The target was a DUF4375 domain-containing protein from Comamonas, and the sequence used may represent a single domain of it. The binder was a nanobody, numbered sequentially along its chain rather than by an antibody scheme.

Target sequence: MTAENSLPEDAVSHEELLDLGARLQQALKNRADPQQPVSQAVTDVMLAAFIARNLHQGGFAQLFFNAQGGYLREMADMLQNVNARNTLNLYERAVRVCLADKPGYQSFLASDFVSDSALKNALHEVSLDYFASGLQFELEAAAQLRLVCQQARIWLRQHSCL

Starting nanobody: QVQLVESGGGLVQAGGSLRLSCAASGRTFGIVLMGWFRQAPGKERESVAAIGLKSGKLHYADSVKGRFTISRDNSKNTVYLQMNSLKPEDTAVYYCAALRKNTGPNYRFEQYWGQGTQVTVSS

The two are predicted to dock like this:
């Protein structure tokens, strides 16, 4: 058995999480009343899917570039809610990297993402620490993320076309 | 495609030493991180040590600091794990891992894993 083939039984797979996030996004887009409150579980799953996709693709640099300055507090709150403590510690370190160089951060967000910069390189180093420590956000969050996803699936059934 | 092949595992007495090797082949251009993970029976896989291939930055788990040393041979895309003062709790399958950064227009990390090599430390 290789380590890549072993998932905890209560884990939400990367593919399951991204699929659920996409279905929730479509359901929210199709709401008749966009001012209707959205459950916290739905918000948390969509943020979790966003984090999982971006960390897998390009680490914290990809995550912050695609976030474009949005949802920074909400992402931290979600990581705390699903007990992803080690991922949260690295996330907060990446936020501090951006805050320590606000002009570089703004230039990075306005860039084509491909160009190198001191800020991108600093975020890259946080990403290497994430991978070197063996973190995978979905596995760290395991049972708590599964519960939140179950609540979001209930919401999805109640708000999808009958 | 990156292939990783581990060697150097085996049986050793407590207090002894082993040196693991991991050779990368295939599309090795773009590898940014190589390292070692281990998994003991009934436990989750854990990081052991890693080295950033551009920066040389070293990463160690607290449980192995001062006993294990990661190093590399740049000419062969090979990393080594020198394991000294071995303890029975170091018994595990040791996996080499590599992180490759895509050099094309898509910025993408790719993870590669070796088959694993058994290390057994007897008391």
């Amino acid at each position: 058995m290789t380590a890549e083939n072993s998932l905890p039984e209560d884990a939400v797979s990367h593919e399951e999480l991204l699929d659920l996030g996409a279905r929730l996004q479509q359901a929210l887009k199709n709401r008749a009343d966009p001012q209707q409150p959205v459950s916290q579980a739905v918000t948390d799953v969509m943020l979790a899917a966003f984090i999982a996709r971006n960390l897998h693709q390009g680490g914290f640099a990809q995550l912050f570039f695609n976030a474009q300055g949005g949802y920074l507090r909400e992402m931290a709150d979600m990581l705390q809610n699903v007990n992803a403590r080690n991922t949260l510690n690295l996330y907060e370190r990446a936020v501090r990297v951006c805050l320590a160089d606000k002009p570089g951060y703004q230039s990075f967000l306005a860039s084509d993402f491909v160009s190198d910069s001191a800020l991108k390189n600093a975020l890259h180093e946080v990403s290497l620490d994430y991978f070197a420590s063996g973190l995978q956000f979905e596995l760290e969050a395991a049972a708590q993320l599964r519960l939140v996803c179950q609540q979001a699936r209930i919401w999805l059934r109640q708000h999808s076309c009958l | 495609q990156v292939q990783l092949v581990e060697s150097g595992g085996g049986l050793v007495q407590a207090g002894g030493s082993l040196r693991l090797s991991c050779a990368a082949s295939g599309r090795t251009f773009g590898i940014v991180l190589m390292g070692w993970f281990r998994q003991a029976p009934g436990k989750e896989r854990e990081s052991v040590a890693a080295i950033g291939l551009k920066s040389g930055k070293l990463h160690y788990a607290d449980s192995v600091k001062g006993r294990f040393t990661i190093s590399r041979d740049n000419s062969k895309n090979t990393v080594y794990l020198q394991m000294n003062s071995l303890k029975p709790e170091d018994t595990a399958v040791y996996y080499c891992a590599a992180l490759r950064k895509n050099t094309g227009p898509n910025y993408r990390f790719e993870q590669y894993w070796g088959q694993g090599t058994q290390v057994t430390v007897s008391s």

The site was largely helical, bringing the target's His56 to Gly59 together with the stretch from Lys120 to Gly134. The nanobody met it with all three CDR loops and part of its framework. All structures and mutation effects described here came from computational prediction, and none was measured.

## Candidate 1: Gln111Tyr

In the parent sequence, meaning the best design so far, CDR3 residue Gln111 only grazed the target's Phe131. If I had to sum up the predicted effect of Gln111Tyr in a word, it would be worse. The tyrosine packed against Phe131 and hydrogen-bonded to its backbone, and binder Arg108 settled against target Gln57, but binder Phe109 lost touch with target Ser127. Disturbing Phe109 may have cost more than the new contacts returned.

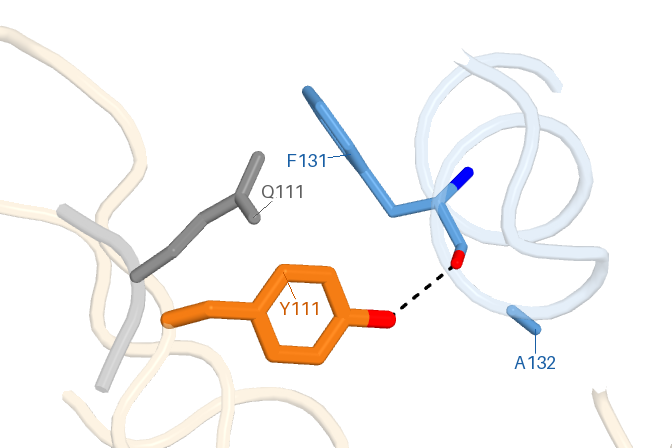
Gln111Tyr beside target Phe131 and Ala132, with the old side chain in gray, the new one in orange and target residues in blue. Dashes in these pictures mark polar contacts in a single prediction; the text counts only contacts that most of the models share.

## Candidate 2: Phe109Ile

Phe109, in CDR3, lay against the target's Gly58, His124, Ser127 and Phe131, with a main-chain hydrogen bond to Gln57. The Phe109Ile variant's predicted affinity fell sharply. No reliable bound arrangement emerged. A short, branched side chain probably could not span the surface that the flat ring had covered.

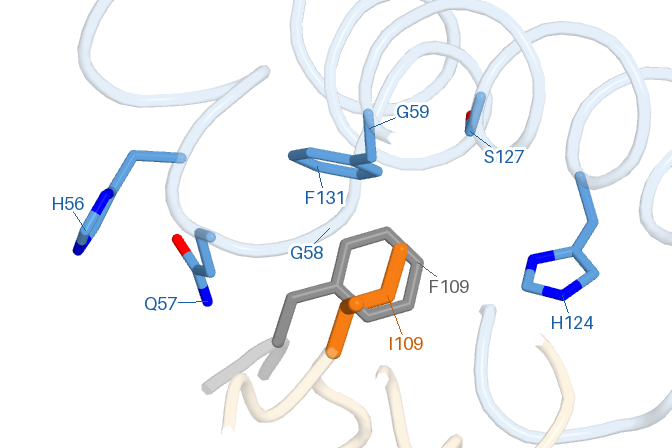
Phe109Ile with target Gln57, Gly58, His124, Ser127 and Phe131.

## Candidate 3: Arg108Gln

The neighboring CDR3 residue, Arg108, just brushed the target's Gln57. Replacing it with glutamine neither helped nor hurt modelled binding. The contact stayed marginal, suggesting that the positive charge contributed little. The parent sequence was kept.

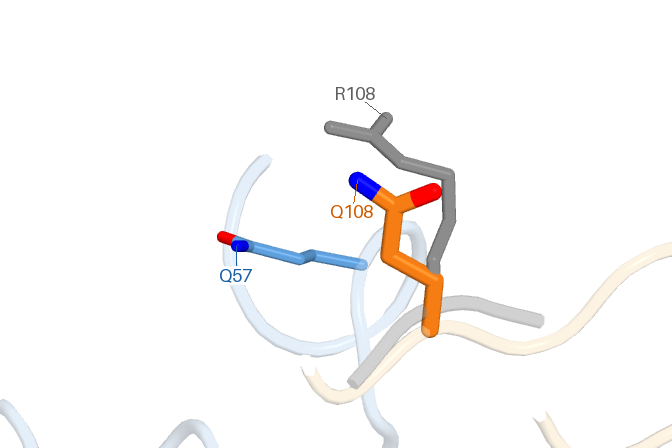
Arg108Gln next to target Gln57.

## Candidate 4: Leu33Tyr

Leu33, in CDR1, made nonpolar contact with the target's Phe131 and Ala132. The predicted verdict on Leu33Tyr was much worse. The nanobody could no longer be placed with confidence, perhaps because a rigid ring with a polar tip did not fit the space leucine had filled.

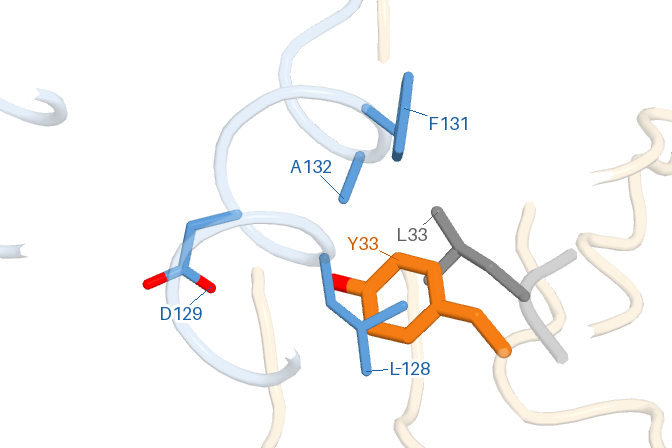
Leu33Tyr with target Leu128, Asp129, Phe131 and Ala132.

## Candidate 5: Phe109Gly

Phe109Gly removed the binder side chain that sat among the target's Gly58, His124, Ser127 and Phe131. Computed affinity decreased steeply, and the complex became uncertain. Glycine could in principle still form the backbone bond to target Gln57, so the ring's packing was probably essential, though added loop flexibility may also have mattered.

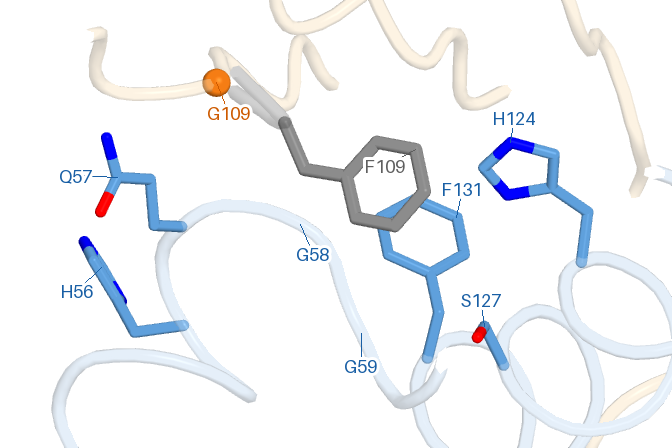
Phe109Gly with target Gln57, Gly58, His124, Ser127 and Phe131.

## Candidate 6: Leu33Ile

Leu33Ile exchanged the binder's leucine against target Phe131 and Ala132 for its isomer. This badly hurt predicted binding and left no trustworthy docking. Isoleucine matches leucine in size and hydrophobicity but branches nearer the backbone, so the position appeared to demand a particular shape.

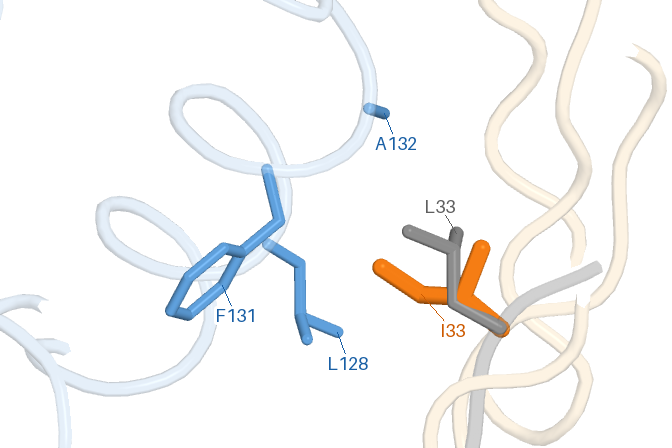
Leu33Ile near target Leu128, Phe131 and Ala132.

## Candidate 7: Leu33Phe

Leu33Phe offered the same target pair, Phe131 and Ala132, a nonpolar ring in place of leucine. In short, the prediction was far worse, again without a dependable complex. Tyrosine's hydroxyl was therefore unlikely to have been the whole problem earlier. All three replacements were consistent with a snug fit around leucine.

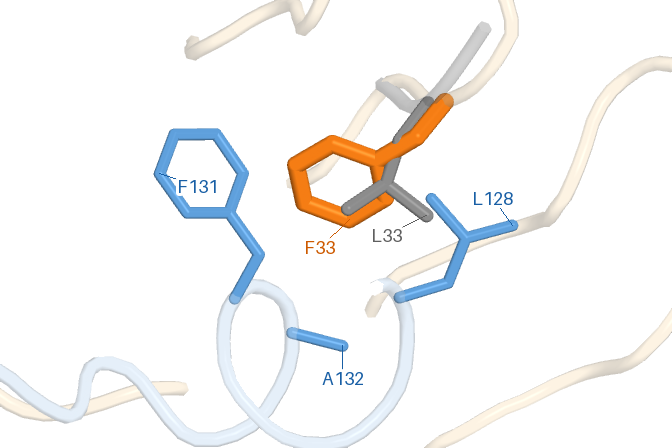
Leu33Phe near target Leu128, Phe131 and Ala132.

## Candidate 8: Phe109His

Phe109His put an imidazole where the binder's phenyl ring had met target Gly58, His124, Ser127 and Phe131. The variant's expected affinity dropped markedly, and its position on the target was unresolved. Aromaticity alone seemed insufficient, presumably because histidine's ring is smaller and more polar.

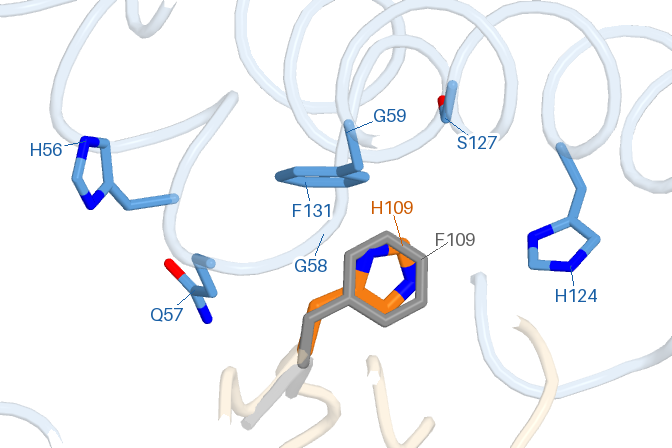
Phe109His with target Gln57, Gly58, His124, Ser127 and Phe131.

## Candidate 9: Phe109Met

Phe109Met tried a flexible, nonpolar chain in the ring's place between the target's Gly58 and its His124 to Phe131 helix. It hurt modelled binding, though less severely than the earlier substitutions here. Methionine kept the backbone bond to Gln57 and the packing against Gly58 and Phe131, but lost His124 and Ser127. It apparently filled only part of the space.

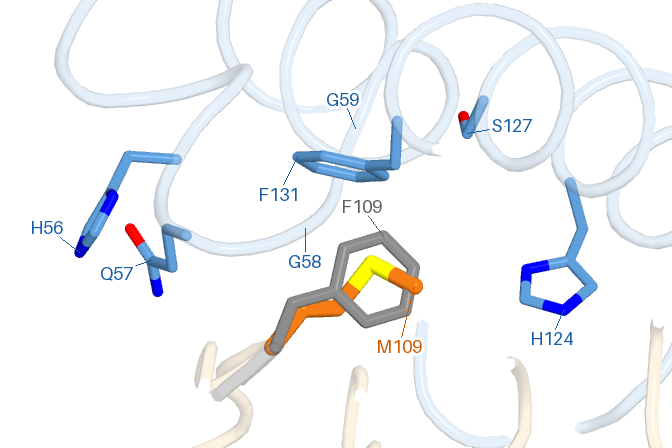
Phe109Met with target Gln57, Gly58, His124, Ser127 and Phe131.

## Candidate 10: Phe109Tyr

Phe109Tyr added a hydroxyl to the binder ring that touched target Gly58, His124, Ser127 and Phe131. In a word, predicted binding was better. Tyrosine preserved those contacts and the backbone bond to Gln57, reached Gly59, and hydrogen-bonded to His124. Elsewhere, binder Val32 gained packing on target His124 and binder Arg108 on Gln57, while binder His59 stopped packing on Asp129. The gain likely came from keeping the full ring while giving His124 a polar partner. This became the parent sequence.

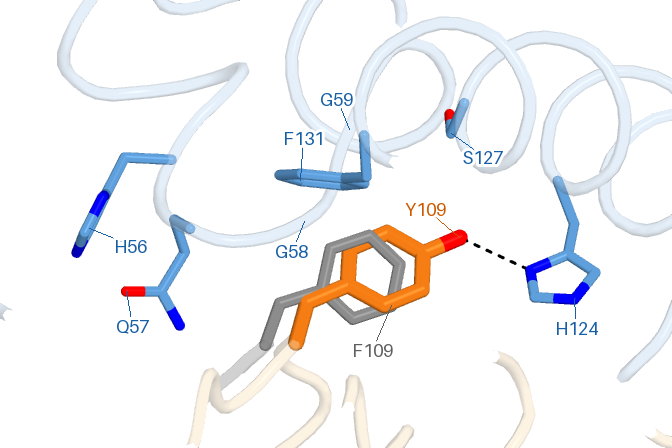
Phe109Tyr with target Gln57, Gly58, Gly59, His124, Ser127 and Phe131.

## Candidate 11: Gly52Tyr

Gly52, in CDR2, had no consistent contact with the target. The Gly52Tyr variant's predicted affinity increased. The new ring lay on target Leu128 and Ala132, and the tyrosine hydrogen-bonded to Asp129, which lost its bond to binder His59. Binder Ser47 also gained a hydrogen bond to the Ala132 backbone, and binder Gln111 packed on Phe131. Tyrosine seemed to fill unused space over a patch that was partly nonpolar and partly acidic. It joined Tyr109 in the parent sequence.

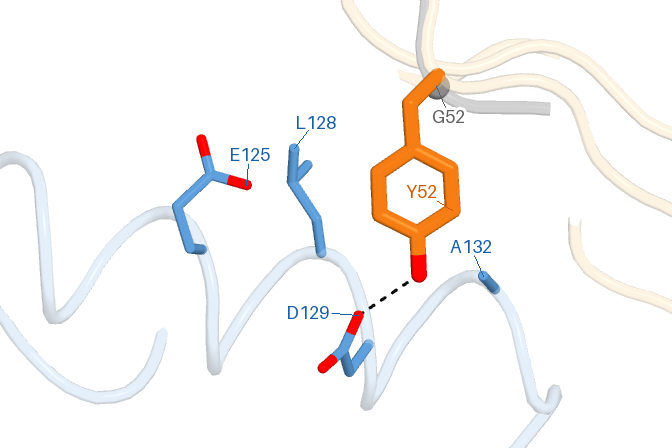
Gly52Tyr beside target Glu125, Leu128, Asp129 and Ala132.

## Candidate 12: Tyr107Ile

Tyr107, in CDR3, rested on the target's Gly58, Phe113 and Lys120. Changing it to isoleucine hurt computed binding. Isoleucine touched the same residues, but binder Arg108 lost its packing on target Gln57, as did binder Gln111 on Phe131. The broad ring may have helped hold the rest of CDR3 against the target.

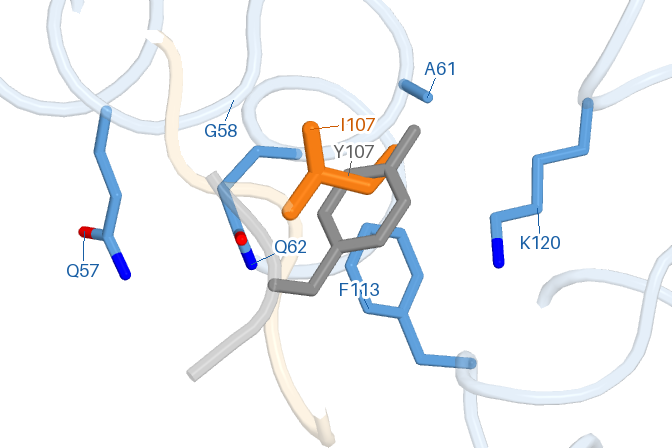
Tyr107Ile with target Gly58, Phe113 and Lys120.

## Candidate 13: Ala50Pro

Ala50, at the start of CDR2, packed against the target's Ala132. The one-word summary of the prediction for Ala50Pro was neutral. Proline kept that contact and added none, so another compact nonpolar residue seemed acceptable. The parent sequence retained alanine.

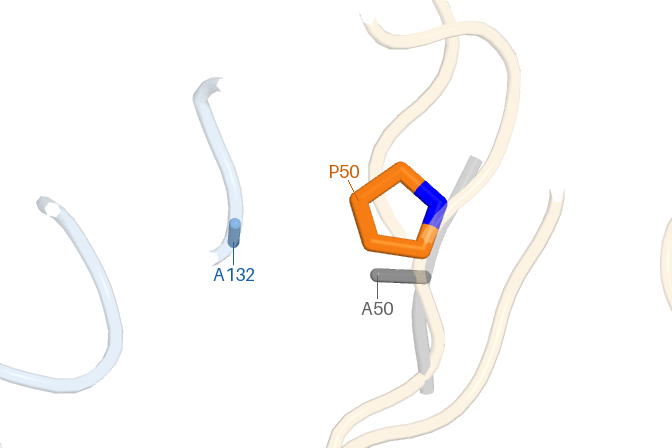
Ala50Pro next to target Ala132.

## Candidate 14: Arg108Thr

In the current parent sequence, Arg108 packed against the target's Gln57. The Arg108Thr variant's modelled affinity was maintained. Threonine made the same contact, which, together with the glutamine result, suggested that neither length nor charge mattered much here. The mutation was not carried forward.

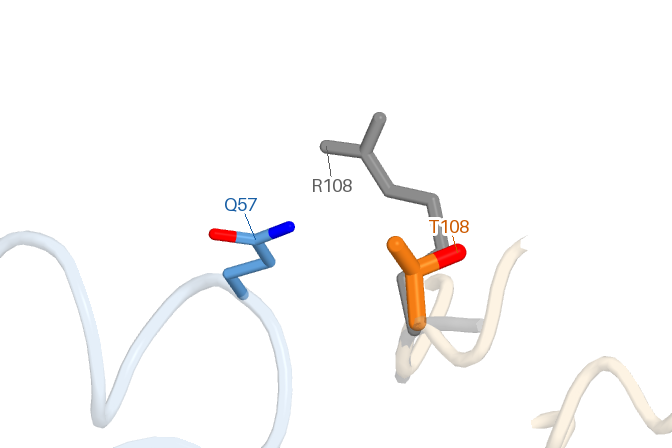
Arg108Thr next to target Gln57.

## Candidate 15: Lys101Leu

Lys101, in CDR3, leaned on the target's His124 in the parent sequence. Swapping it for leucine helped predicted binding. Leucine made only glancing contact with His124, so the contacts did not explain the gain. Removing a flexible, charged side chain from beside the histidine may have been favorable. Leu101 entered the parent sequence.

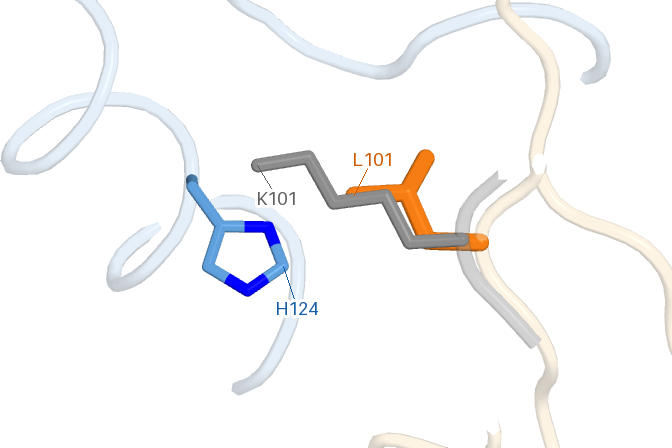
Lys101Leu next to target His124.

## Candidate 16: Tyr107Leu

Tyr107Leu replaced the binder ring lying on target Gly58, Phe113 and Lys120 with an aliphatic side chain. The predicted result, put simply, was worse. Leucine kept Gly58 and Phe113 but missed Lys120. The binder's Val32, His59 and Arg108 also lost their packing on target His124, Ser133 and Gln57, respectively. As with isoleucine, losing the ring appeared to loosen the interface beyond the mutated position.

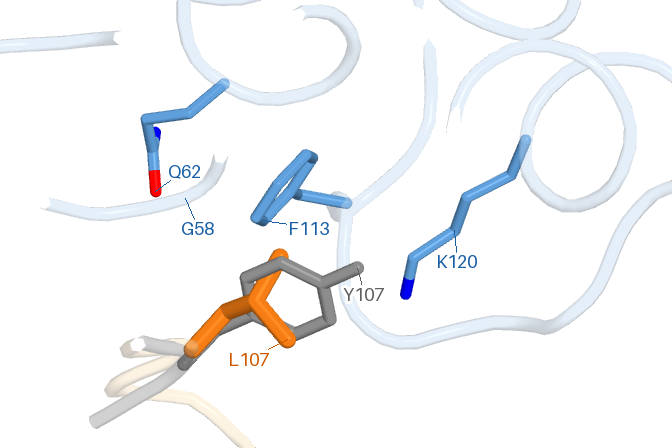
Tyr107Leu with target Gly58, Gln62, Phe113 and Lys120.

## The final design

The best design was candidate 15, carrying Gly52Tyr, Lys101Leu and Phe109Tyr. Its predicted binding was far better than that of the starting nanobody, and its interface was modelled with confidence.

Final nanobody: QVQLVESGGGLVQAGGSLRLSCAASGRTFGIVLMGWFRQAPGKERESVAAIYLKSGKLHYADSVKGRFTISRDNSKNTVYLQMNSLKPEDTAVYYCAALRLNTGPNYRYEQYWGQGTQVTVSS

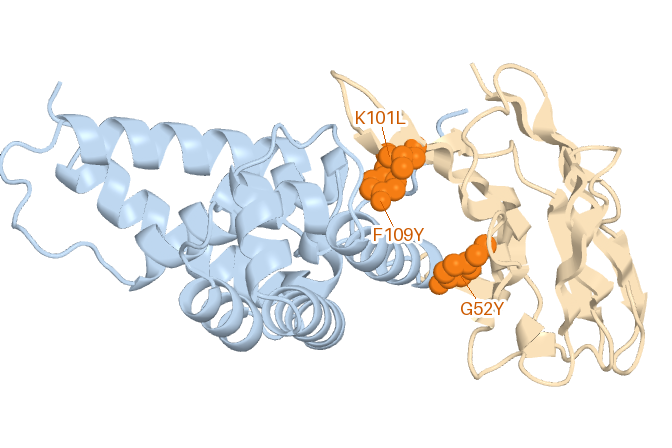
The whole final complex, with the target in pale blue, the binder in pale orange and the side chains that differ from the start as orange spheres.

## What the target wanted

The predictions favored a large aromatic ring at binder position 109, ideally tyrosine, bridging target Gly58 and the helix bearing His124, Ser127 and Phe131. They favored leucine at binder position 33, against target Phe131 and Ala132. Tyrosine was preferred at 107, over target Phe113 and Lys120, and at 52, where it covered target Leu128 and Ala132 and bonded to Asp129. Leucine did better than lysine at 101, for uncertain reasons.

Binder position 108 tolerated neutral polar residues, and position 50 accepted alanine or proline. The salt bridge from binder Lys57 to target Asp129 and the packing of binder Leu99 on Phe131 were present at both start and finish, but neither was tested.

The changes to avoid, according to the predictions, were smaller or nonaromatic residues at 109, isoleucine or aromatic rings at 33, branched aliphatic residues at 107, and tyrosine at 111, although that was tried only alongside Phe109.